# Building a minibinder against a PadR family regulator

The site on this target sets a mixed chemical problem. Greasy side chains and tyrosines lie beside acidic groups, a lysine and exposed backbone, so a binder has to bury oil without stranding charge. The target is a PadR family transcriptional regulator from *Salinirubellus salinus*, possibly one domain of it; proteins of this family typically bind DNA to control genes. Every structure and every binding outcome on this page was computed, not measured in an experiment.

Target sequence: MHNLSSFQRDLLITVAGMGPISGTEIKDHIEERWGEEVNHSRLYPNLEDLAMMNLIRINKNTGGRHNHYSVMPMGERNITSYREWESNHLDEEEDAEREENDEIE

Starting binder sequence: SEDELSEEDLSSLAKEFKEAIKNPDDPEKREELAEKLRKLYREQGKPPVDSEQIANAIGILMDEYPDGDVSDKELLDLAKRLNKIVDKYLASQ

Here is the predicted structure of the unmutated complex.
Amino acid sequence: MHNLSSFQRDLLITVAGMGPISGTEIKDHIEERWGEEVNHSRLYPNLEDLAMMNLIRINKNTGGRHNHYSVMPMGERNITSYREWESNHLDEEEDAEREENDEIE
Amino acid sequence: SEDELSEEDLSSLAKEFKEAIKNPDDPEKREELAEKLRKLYREQGKPPVDSEQIANAIGILMDEYPDGDVSDKELLDLAKRLNKIVDKYLASQ
């Protein structure tokens, strides 16, 4: 799986969670999350990198609105793999306690 | 040897970029541009890159110009950026 910067990770999750989503909508949401302005010269090169990694794609909106971004299957797997890594490292102690309690029949 | 595309190759890509931007609803124009870059890379001995991945990246580059209004200088810049994007991807493999 590709290593993503924190910014790229947040872009990927934004597209997956809110897609189909326009470039303007992505910009607005990522600015809210990061608490700062995100201009085109930062936004679009990172979206292009994600597309080259086969994690997202751009599609024409059939409703005549702006083009929309959506997550690709590899992007979903990247996110799932990252969440599993987080769970294994952050929730491990809690899961072990639950498993011990469940052993009692 | 050098991995950079020649000025002639970049100008040719810019011409194809112009056609893709003028026909944003025609995915074949993006595919034709992607195939052109792929052929140029093959001639340089670079590893193959899926043309659909390149076409997808082209679509995102075009999204910066939603009205399709681009100068010749901007078209050449887009061709250079496309080249840089694909080179960056290959370097990360």
């Amino acid at each position: 799986m590709h290593n993503l910067s924190s910014f790229q990770r947040d872009l990927l999750i934004t597209v997956a969670g809110m897609g189909p989503i326009s470039g303007t909508e992505i910009k607005d949401h990522i600015e809210e999350r990061w608490g700062e302005e995100v201009n085109h010269s930062r936004l679009y090169p990172n979206l292009e990198d994600l597309a080259m990694m086969n994690l997202i794609r751009i599609n024409k909106n059939t409703g005549g609105r702006h083009n929309h971004y959506s997550v690709m299957p590899m992007g979903e797997r990247n996110i799932t793999s990252y969440r599993e890594w987080e769970s294994n490292h952050l929730d491990e102690e809690e899961d072990a306690e639950r498993e011990e309690n469940d052993e009692i029949e | 040897s050098e991995d950079e595309l020649s000025e002639e190759d970049l100008s040719s890509l810019a011409k194809e970029f112009k056609e893709a931007i003028k026909n944003p609803d025609d995915p074949e124009k993006r595919e034709e541009l992607a195939e052109k870059l792929r052929k140029l890379y093959r001639e340089q001995g670079k590893p193959p890159v899926d043309s659909e991945q390149i076409a997808n990246a082209i679509g995102i580059l075009m999204d910066e110009y939603p009205d399709g209004d681009v100068s010749d200088k901007e078209l050449l810049d887009l061709a250079k950026r496309l080249n840089k994007i694909v080179d960056k991807y290959l370097a990360s493999q």

On the target, L47, M52 and I58 offer greasy surface, Y44 and Y69 add aromatic rings with polar hydroxyls, E48 and D49 are acidic, and K60 is basic. The binder is a 93-residue minibinder that meets this surface mainly with its helices 3 and 4, plus a loop carrying D25. Each variant below was compared with the baseline, the best design so far. A variant replaced the baseline only if it was predicted to bind better; otherwise its mutations were dropped.

## G to L at position 59

Binder residue G59, in helix 3, made only slight contact with the target's I58. The mutation gave this spot a large greasy side chain.

The binder with G to L at position 59 was predicted to match the baseline, which stayed in place. L59 packed against I58, but binder N56 lost its hydrogen bonds to the backbone of I56 and I58 and its packing on R57. The new greasy contact probably paid only for the polar ones that went missing.

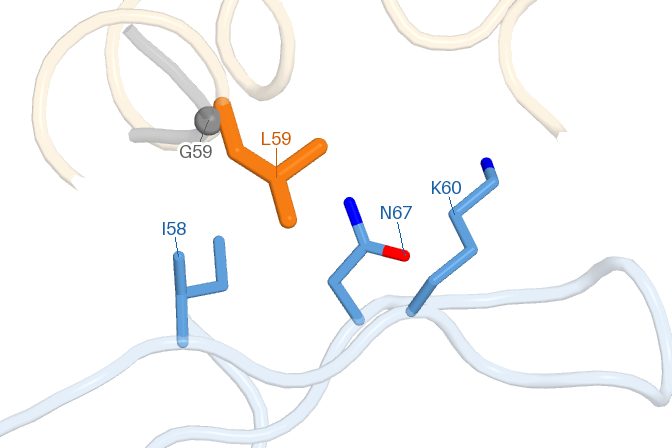
G to L at position 59, with the old side chain in gray, the new one in orange and target residues I58, K60 and N67 in blue. Only one of the repeated predictions is pictured each time, with dashes for its possible hydrogen bonds; the text follows the consensus of the predictions, so the two can differ.

## A to R at position 57 with I to N at position 60

Both residues sit in helix 3. A57 packed on M52, while I60 filled a pocket lined by Y44, L47, E48, I58 and Y69. The mutations brought in a long charged side chain and a short polar one.

With this pair, the binder was expected to bind far less tightly. The model gave no trustworthy placement, so no new contacts can be read. A likely reason is that polar groups suit greasy surroundings poorly, though the pair doesn't show which mutation did more harm.

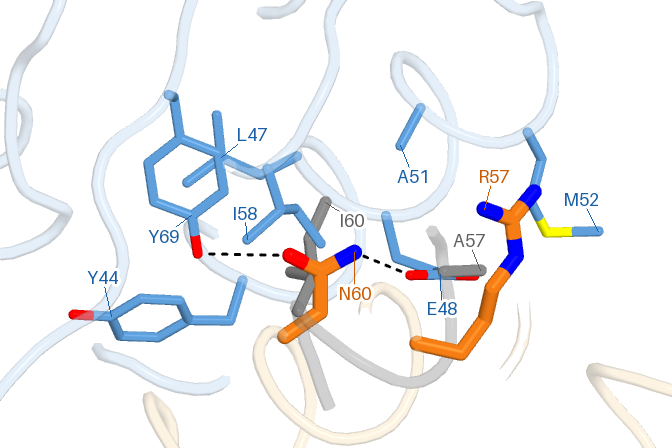
I to N at position 60 and A to R at position 57, near target residues Y44, L47, E48, A51, M52, I58 and Y69.

## L to W at position 61 with E to Q at position 64

L61, in helix 3, packed on E48. E64, one turn along, packed on Y44 but put its negative charge near that of E48. The mutations enlarged the first side chain and neutralized the second.

If these two mutations were introduced together, binding to the target was predicted to weaken. W61 made only slight contact with E48, while Q64 kept its packing on Y44. Tryptophan's bulk may have fitted poorly beside E48, but the two effects can't be separated.

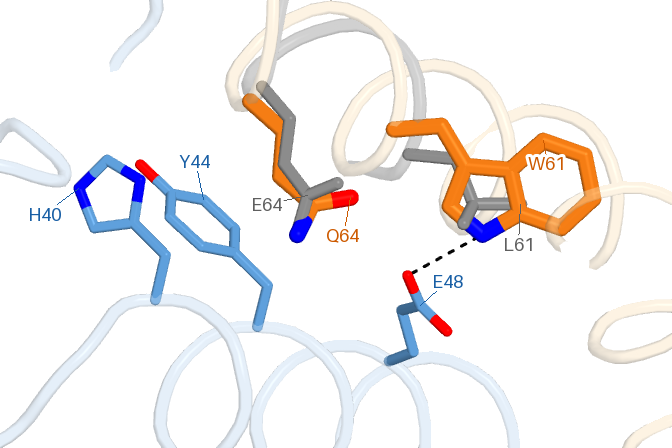
E to Q at position 64 and L to W at position 61, near target residues H40, Y44 and E48.

## S to D at position 1 with E to M at position 64

S1 lies in a loop and had no lasting contact with the target. E64 was again the residue packed on Y44 with its charge near E48, and methionine removed that charge.

The binder with this pair was predicted to underperform the baseline. D1 still had no lasting contact, and M64 still packed on Y44. The contacts don't explain the drop, and the pairing leaves its source open.

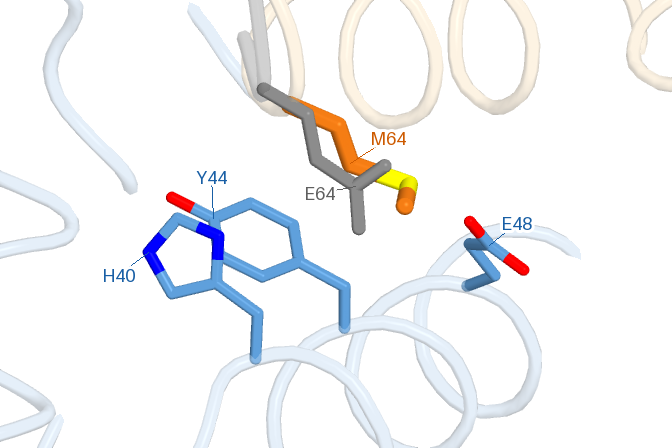
E to M at position 64, near target residues H40, Y44 and E48.

## K to H at position 88

K88, in helix 4, packed on D49 and formed a salt bridge with it. Histidine is shorter and usually carries little positive charge.

With K to H at position 88, the binder was expected to bind less tightly. H88 packed on M52 instead. The backbones of D63 and E64 gained hydrogen bonds to Y44 and H40, but Q53 lost its hydrogen bond and packing at M52, and N56 lost its hydrogen bond to the backbone of I56. Losing the charge pair with D49 is the likeliest cost.

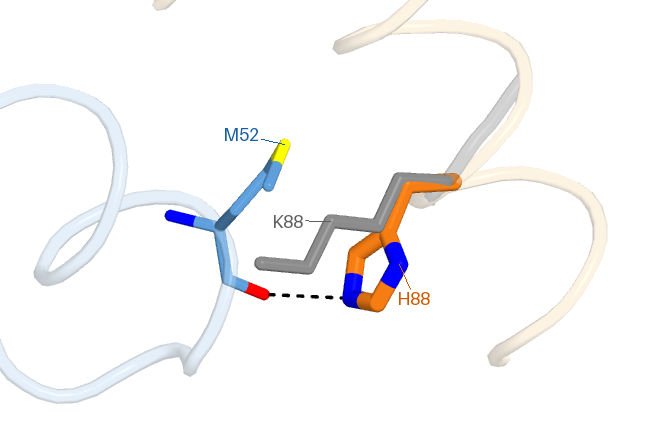
K to H at position 88, near target residue M52, with the old binder laid onto the new pose.

## I to Y at position 85

I85, also in helix 4, packed on E48 and M52. Tyrosine kept some greasy character while adding a ring and a hydroxyl.

If I to Y at position 85 was introduced, binding to the target was predicted to stay about the same, so the baseline didn't change. Y85 packed on E48, A51 and M52 and hydrogen-bonded to the backbone of A51 and M52. Yet Q53 lost its contacts with M52, and A57 lost its packing there. The tyrosine seems to have replaced its neighbors' contacts more than it added to them.

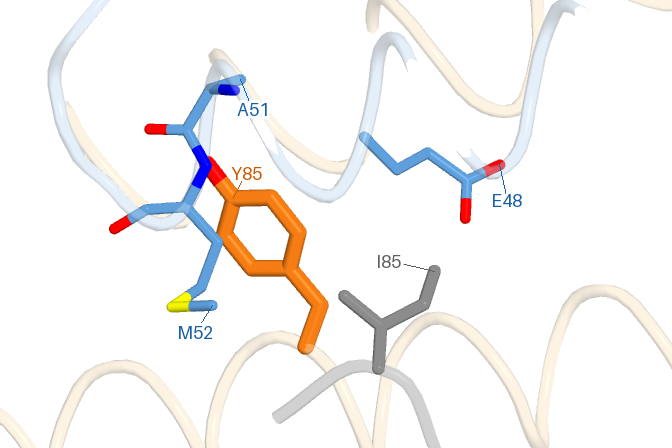
I to Y at position 85, near target residues E48, A51 and M52.

## R to V at position 81

R81, in helix 4, formed a salt bridge with E48. Valine is short, greasy and uncharged.

The binder with R to V at position 81 was predicted to fall far behind the baseline. No reliable pose came back, so the new contacts are unknown. The plainest inference is that E48 lost a positive partner.

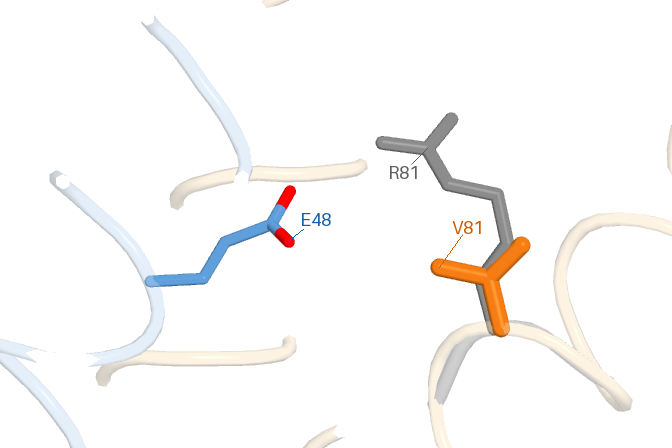
R to V at position 81, near target residue E48, with the variant laid onto the earlier design's pose.

## I to N at position 85 with K to A at position 88

I85 packed on E48 and M52, and K88 held D49 through packing and a salt bridge. Here one helix 4 residue became polar and the other lost nearly all of its side chain.

With both mutations, the binder was expected to bind less tightly. N85 only grazed E48, D49 and M52, and A88 had no more than a light contact with M1. Q53 also lost its packing on M52, and D63 its hydrogen bond to Y44. Less greasy burial and a missing charge pair could both have contributed.

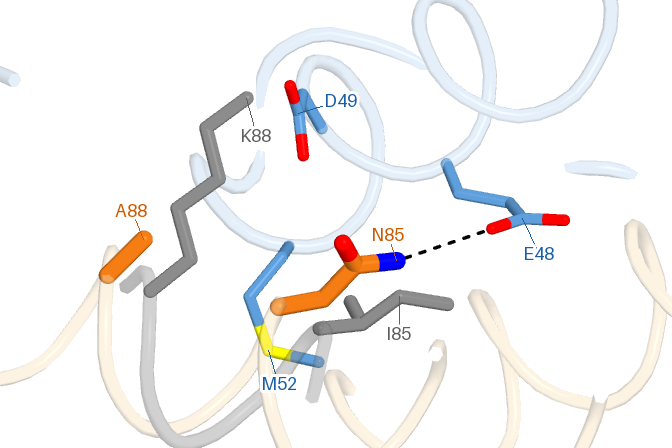
I to N at position 85 and K to A at position 88, near target residues E48, D49 and M52.

## Q to R at position 53 with I to V at position 60

Q53, in helix 3, hydrogen-bonded to the backbone of M52 and packed on M52 and N54. I60 was the greasy residue set among Y44, L47, E48, I58 and Y69. The first mutation lengthened and charged a polar side chain; the second trimmed a greasy one.

If this pair was introduced, binding to the target was predicted to improve, and both mutations entered the baseline. R53 hydrogen-bonded to the backbone of both M52 and M53 and kept its packing. V60 still packed on L47, E48 and Y69, and N56 gained packing on A51. Arginine's extra reach may have helped, but the credit can't be divided.

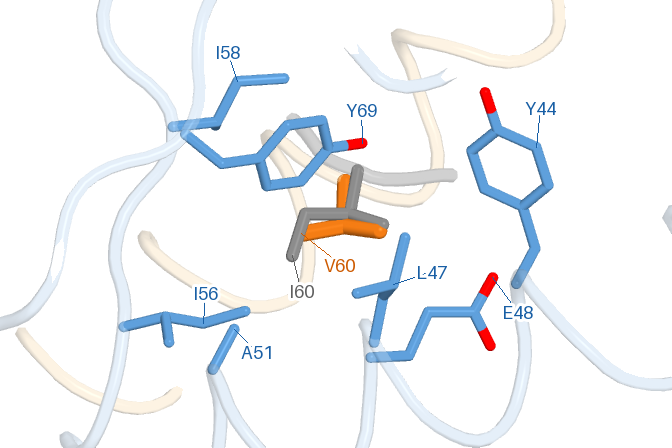
I to V at position 60, near target residues Y44, L47, E48, A51, I56, I58 and Y69.

## D to E at position 63 with R to D at position 81

D63, in helix 3, hydrogen-bonded to Y44, N67 and Y69 in the starting design and packed on Y44, I58 and Y69. R81 paired with E48. One mutation lengthened an acid; the other reversed a charge.

The binder with this pair was predicted to do far worse than the baseline, and the model found no dependable pose. Placing D81 near E48 would set two negative charges against each other, a probable penalty. What the longer acid at 63 contributed remains unclear.

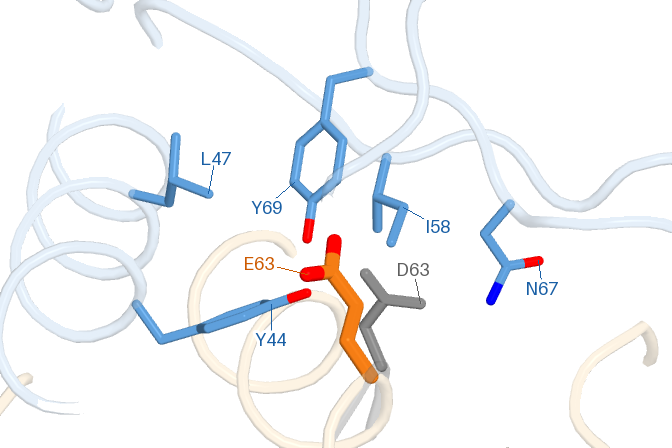
D to E at position 63, near target residues Y44, L47, I58, N67 and Y69, with the variant laid onto the earlier design's pose.

## L to M at position 61

L61 packed on E48. Methionine is also greasy, but its chain is unbranched and more flexible.

With L to M at position 61, the binder was expected to bind more tightly, and M61 joined the baseline. It kept the packing on E48, while D25 gained a salt bridge with K60 and E64 gained packing on H40. Methionine's flexibility may have eased the fit, though its own listed contact did not change.

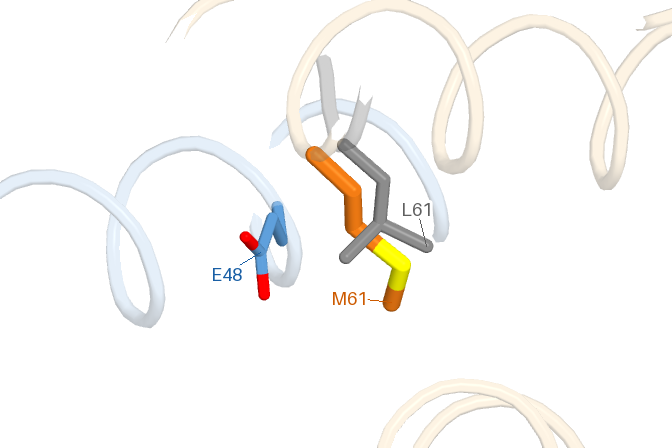
L to M at position 61, near target residue E48.

## I to L at position 54 with G to L at position 59

I54, in helix 3, touched M52 only lightly, and G59 did the same with I58. The leucine at 59 had been tried before, on the starting design.

If these mutations were introduced together, binding to the target was predicted to improve, and both were carried forward. L54 still made only a light contact with M52. L59 packed on I58 and K60, while A57 and V86 lost their packing on M52. The broader greasy contact at 59 is a plausible gain, but the changed background and the partner mutation both blur the comparison with the earlier attempt.

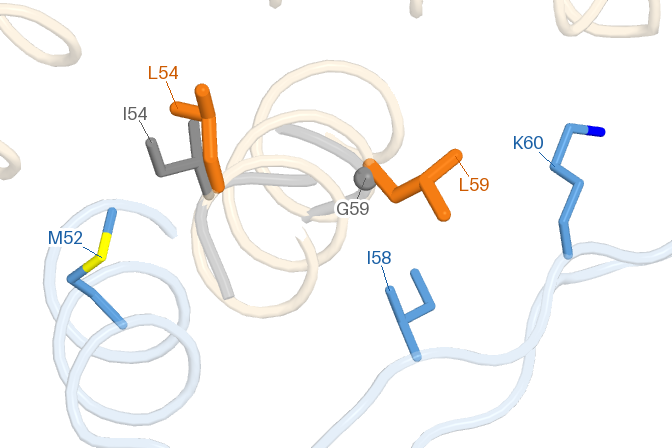
G to L at position 59 and I to L at position 54, near target residues M52, I58 and K60.

## V to K at position 60

V60 packed on L47, E48, I58 and Y69. Lysine put a long, positively charged chain in its place.

The binder with V to K at position 60 was predicted to underperform the baseline by a wide margin. It had no trustworthy pose. Burying a charge among greasy residues is costly, and the nearby E48 evidently didn't make up for it in the model.

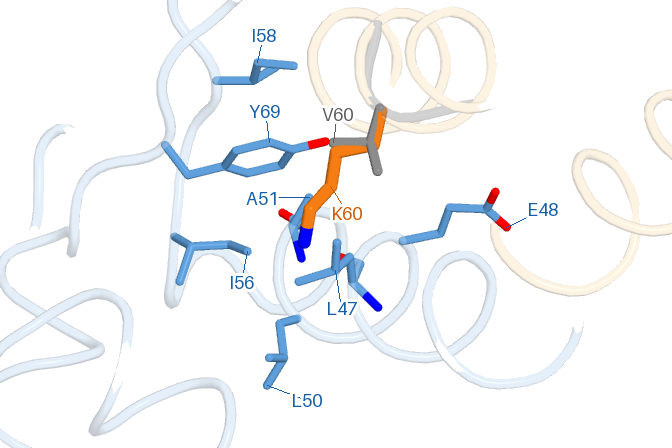
V to K at position 60, near target residues L47, E48, L50, A51, I56, I58 and Y69, with the variant laid onto the earlier design's pose.

## M to N at position 61 with D to Q at position 63

M61 packed on E48. D63 packed on Y44, I58 and Y69 and hydrogen-bonded to N67 and Y69. The mutations made the first residue polar and removed the second one's charge.

With this pair, the binder was expected to bind much less tightly, and no reliable pose emerged. Loss of greasy surface at 61 and of the acid at 63 are both reasonable suspects.

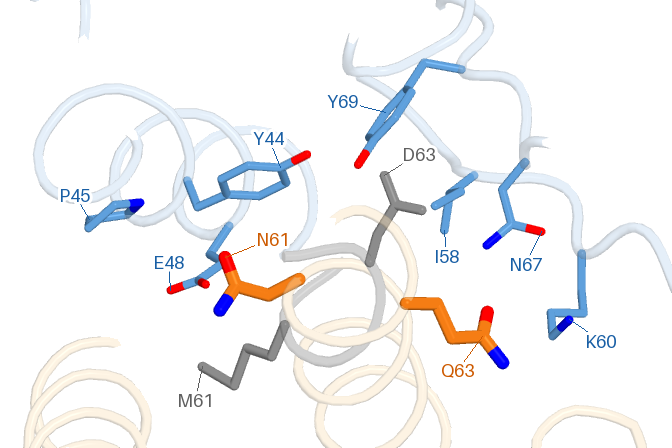
D to Q at position 63 and M to N at position 61, near target residues Y44, P45, E48, I58, K60, N67 and Y69, with the variant laid onto the earlier design's pose.

## E to M at position 64

E64 now packed on H40 and Y44, still with its charge near E48. This time methionine was tested there alone.

If E to M at position 64 was introduced, binding to the target was predicted to stay about the same, so E64 was kept. M64 held the packing on H40 and Y44. Removing the like charge brought no visible benefit, and the contacts don't show why.

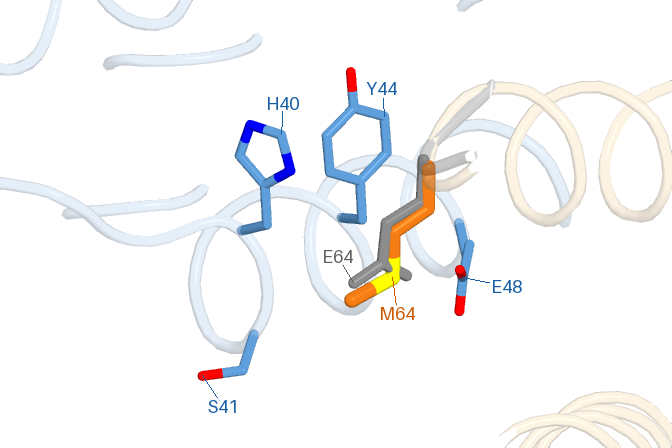
E to M at position 64, near target residues H40, S41, Y44 and E48.

## P to F at position 24 with D to P at position 63

P24, in the loop beside D25, made slight contact with K60. D63 was the acid bonded to N67 and Y69. The mutations put a large ring in the loop and a proline in helix 3.

The binder with this pair was predicted to trail the baseline badly, again without a dependable pose. Proline tends to disrupt helices and cannot replace the acid's hydrogen bonds, which makes it the likelier culprit, though not a proven one.

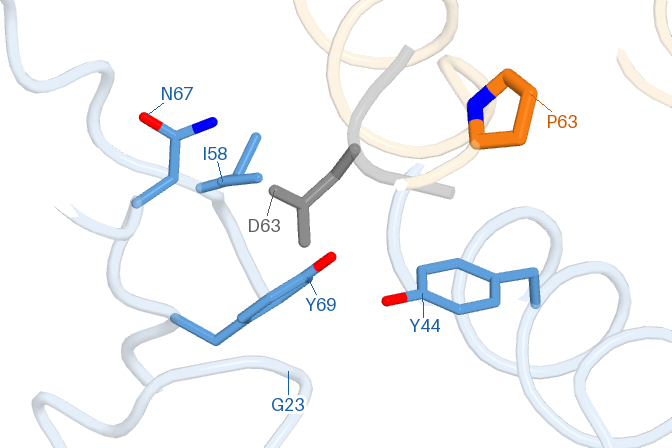
D to P at position 63, near target residues G23, Y44, I58, N67 and Y69, with the variant laid onto the earlier design's pose.

## N to R at position 56

N56, in helix 3, hydrogen-bonded to the backbone of I56 and I58 and packed on R57. Arginine is longer and positively charged.

With N to R at position 56, the binder was expected to bind just as tightly, and the baseline kept its asparagine. R56 hydrogen-bonded to the backbone of A51 and to N54, and packed on N54, R57 and M72. One set of polar contacts probably made up for the other.

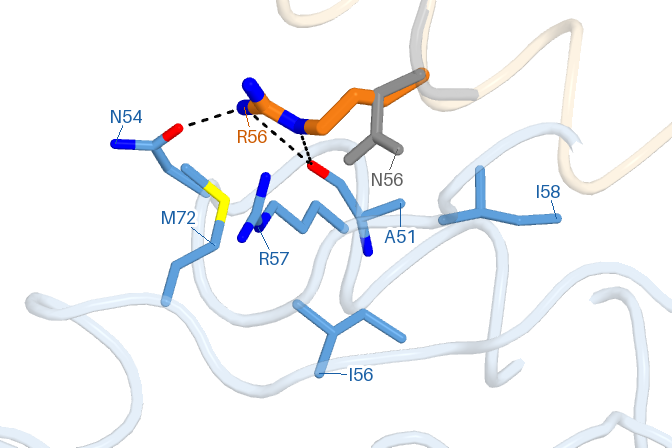
N to R at position 56, near target residues A51, N54, I56, R57, I58 and M72.

## P to L at position 24 with D to L at position 25

P24 touched K60 lightly, while D25 formed a salt bridge with K60 and packed on T62. Both became leucine.

If this pair was introduced, binding to the target was predicted to weaken greatly. L24 had no lasting contact, and L25 only brushed K60. N56 gained packing on A51 but lost its hydrogen bond to the backbone of I58; E64 lost H40, and I85 lost D49. The missing charge pair at K60 is a likely factor, though both loop residues changed.

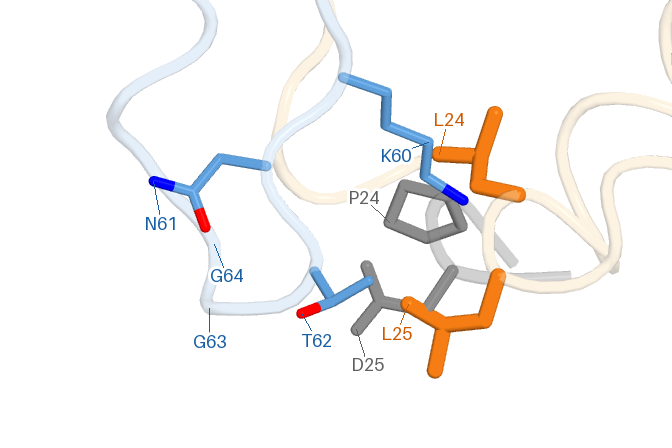
D to L at position 25 and P to L at position 24, near target residues K60, N61, T62, G63 and G64.

## The best design

The best design overall was the variant that added I to L at position 54 and G to L at position 59, on top of Q to R at 53, I to V at 60 and L to M at 61. It was predicted to bind far better than the starting design, with a confidently modelled interface.

Final binder sequence: SEDELSEEDLSSLAKEFKEAIKNPDDPEKREELAEKLRKLYREQGKPPVDSERLANAILVMMDEYPDGDVSDKELLDLAKRLNKIVDKYLASQ

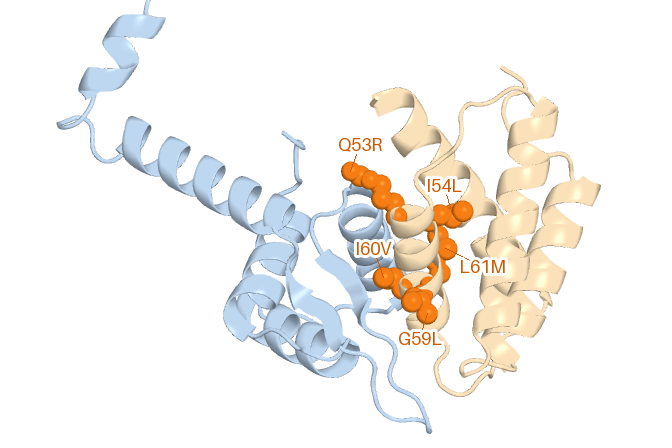
The whole final complex, with the target in pale blue, the binder in pale orange and the side chains that differ from the start as orange spheres.

## What this target wants from a binder

The predictions favor a greasy core on helix 3, framed by well-placed charges. Position 60 wants a compact greasy side chain among L47, E48, I58 and Y69: valine was accepted, lysine alone failed badly, and asparagine failed alongside a second mutation. Position 61 favors flexible, greasy methionine against E48; tryptophan and asparagine did worse, but each came with a partner. Leucine at 59 looks useful next to I58 and K60, though it was neutral on the starting design.

Charge needs matching partners. Position 81 should stay arginine, opposite E48, and position 88 should stay lysine, opposite D49. D25 is best kept as a partner for K60, with the caution that it was changed only together with P24. D63 looks just as important for N67 and Y69: glutamate, glutamine and proline all came with large predicted losses, but never as single mutations.

Other positions are more forgiving. Position 53 suits a long polar side chain that reaches the backbone of M52 and M53, and arginine there was part of a successful pair. Position 56 accepted asparagine or arginine. Position 85 took isoleucine or tyrosine, while asparagine fared worse beside a changed K88. At 64, replacing glutamate brought no predicted gain, even with E48 close by.

Above all, the predictions advise against putting polar or charged groups into the greasy pocket around position 60, and against removing the charges that face E48 and D49.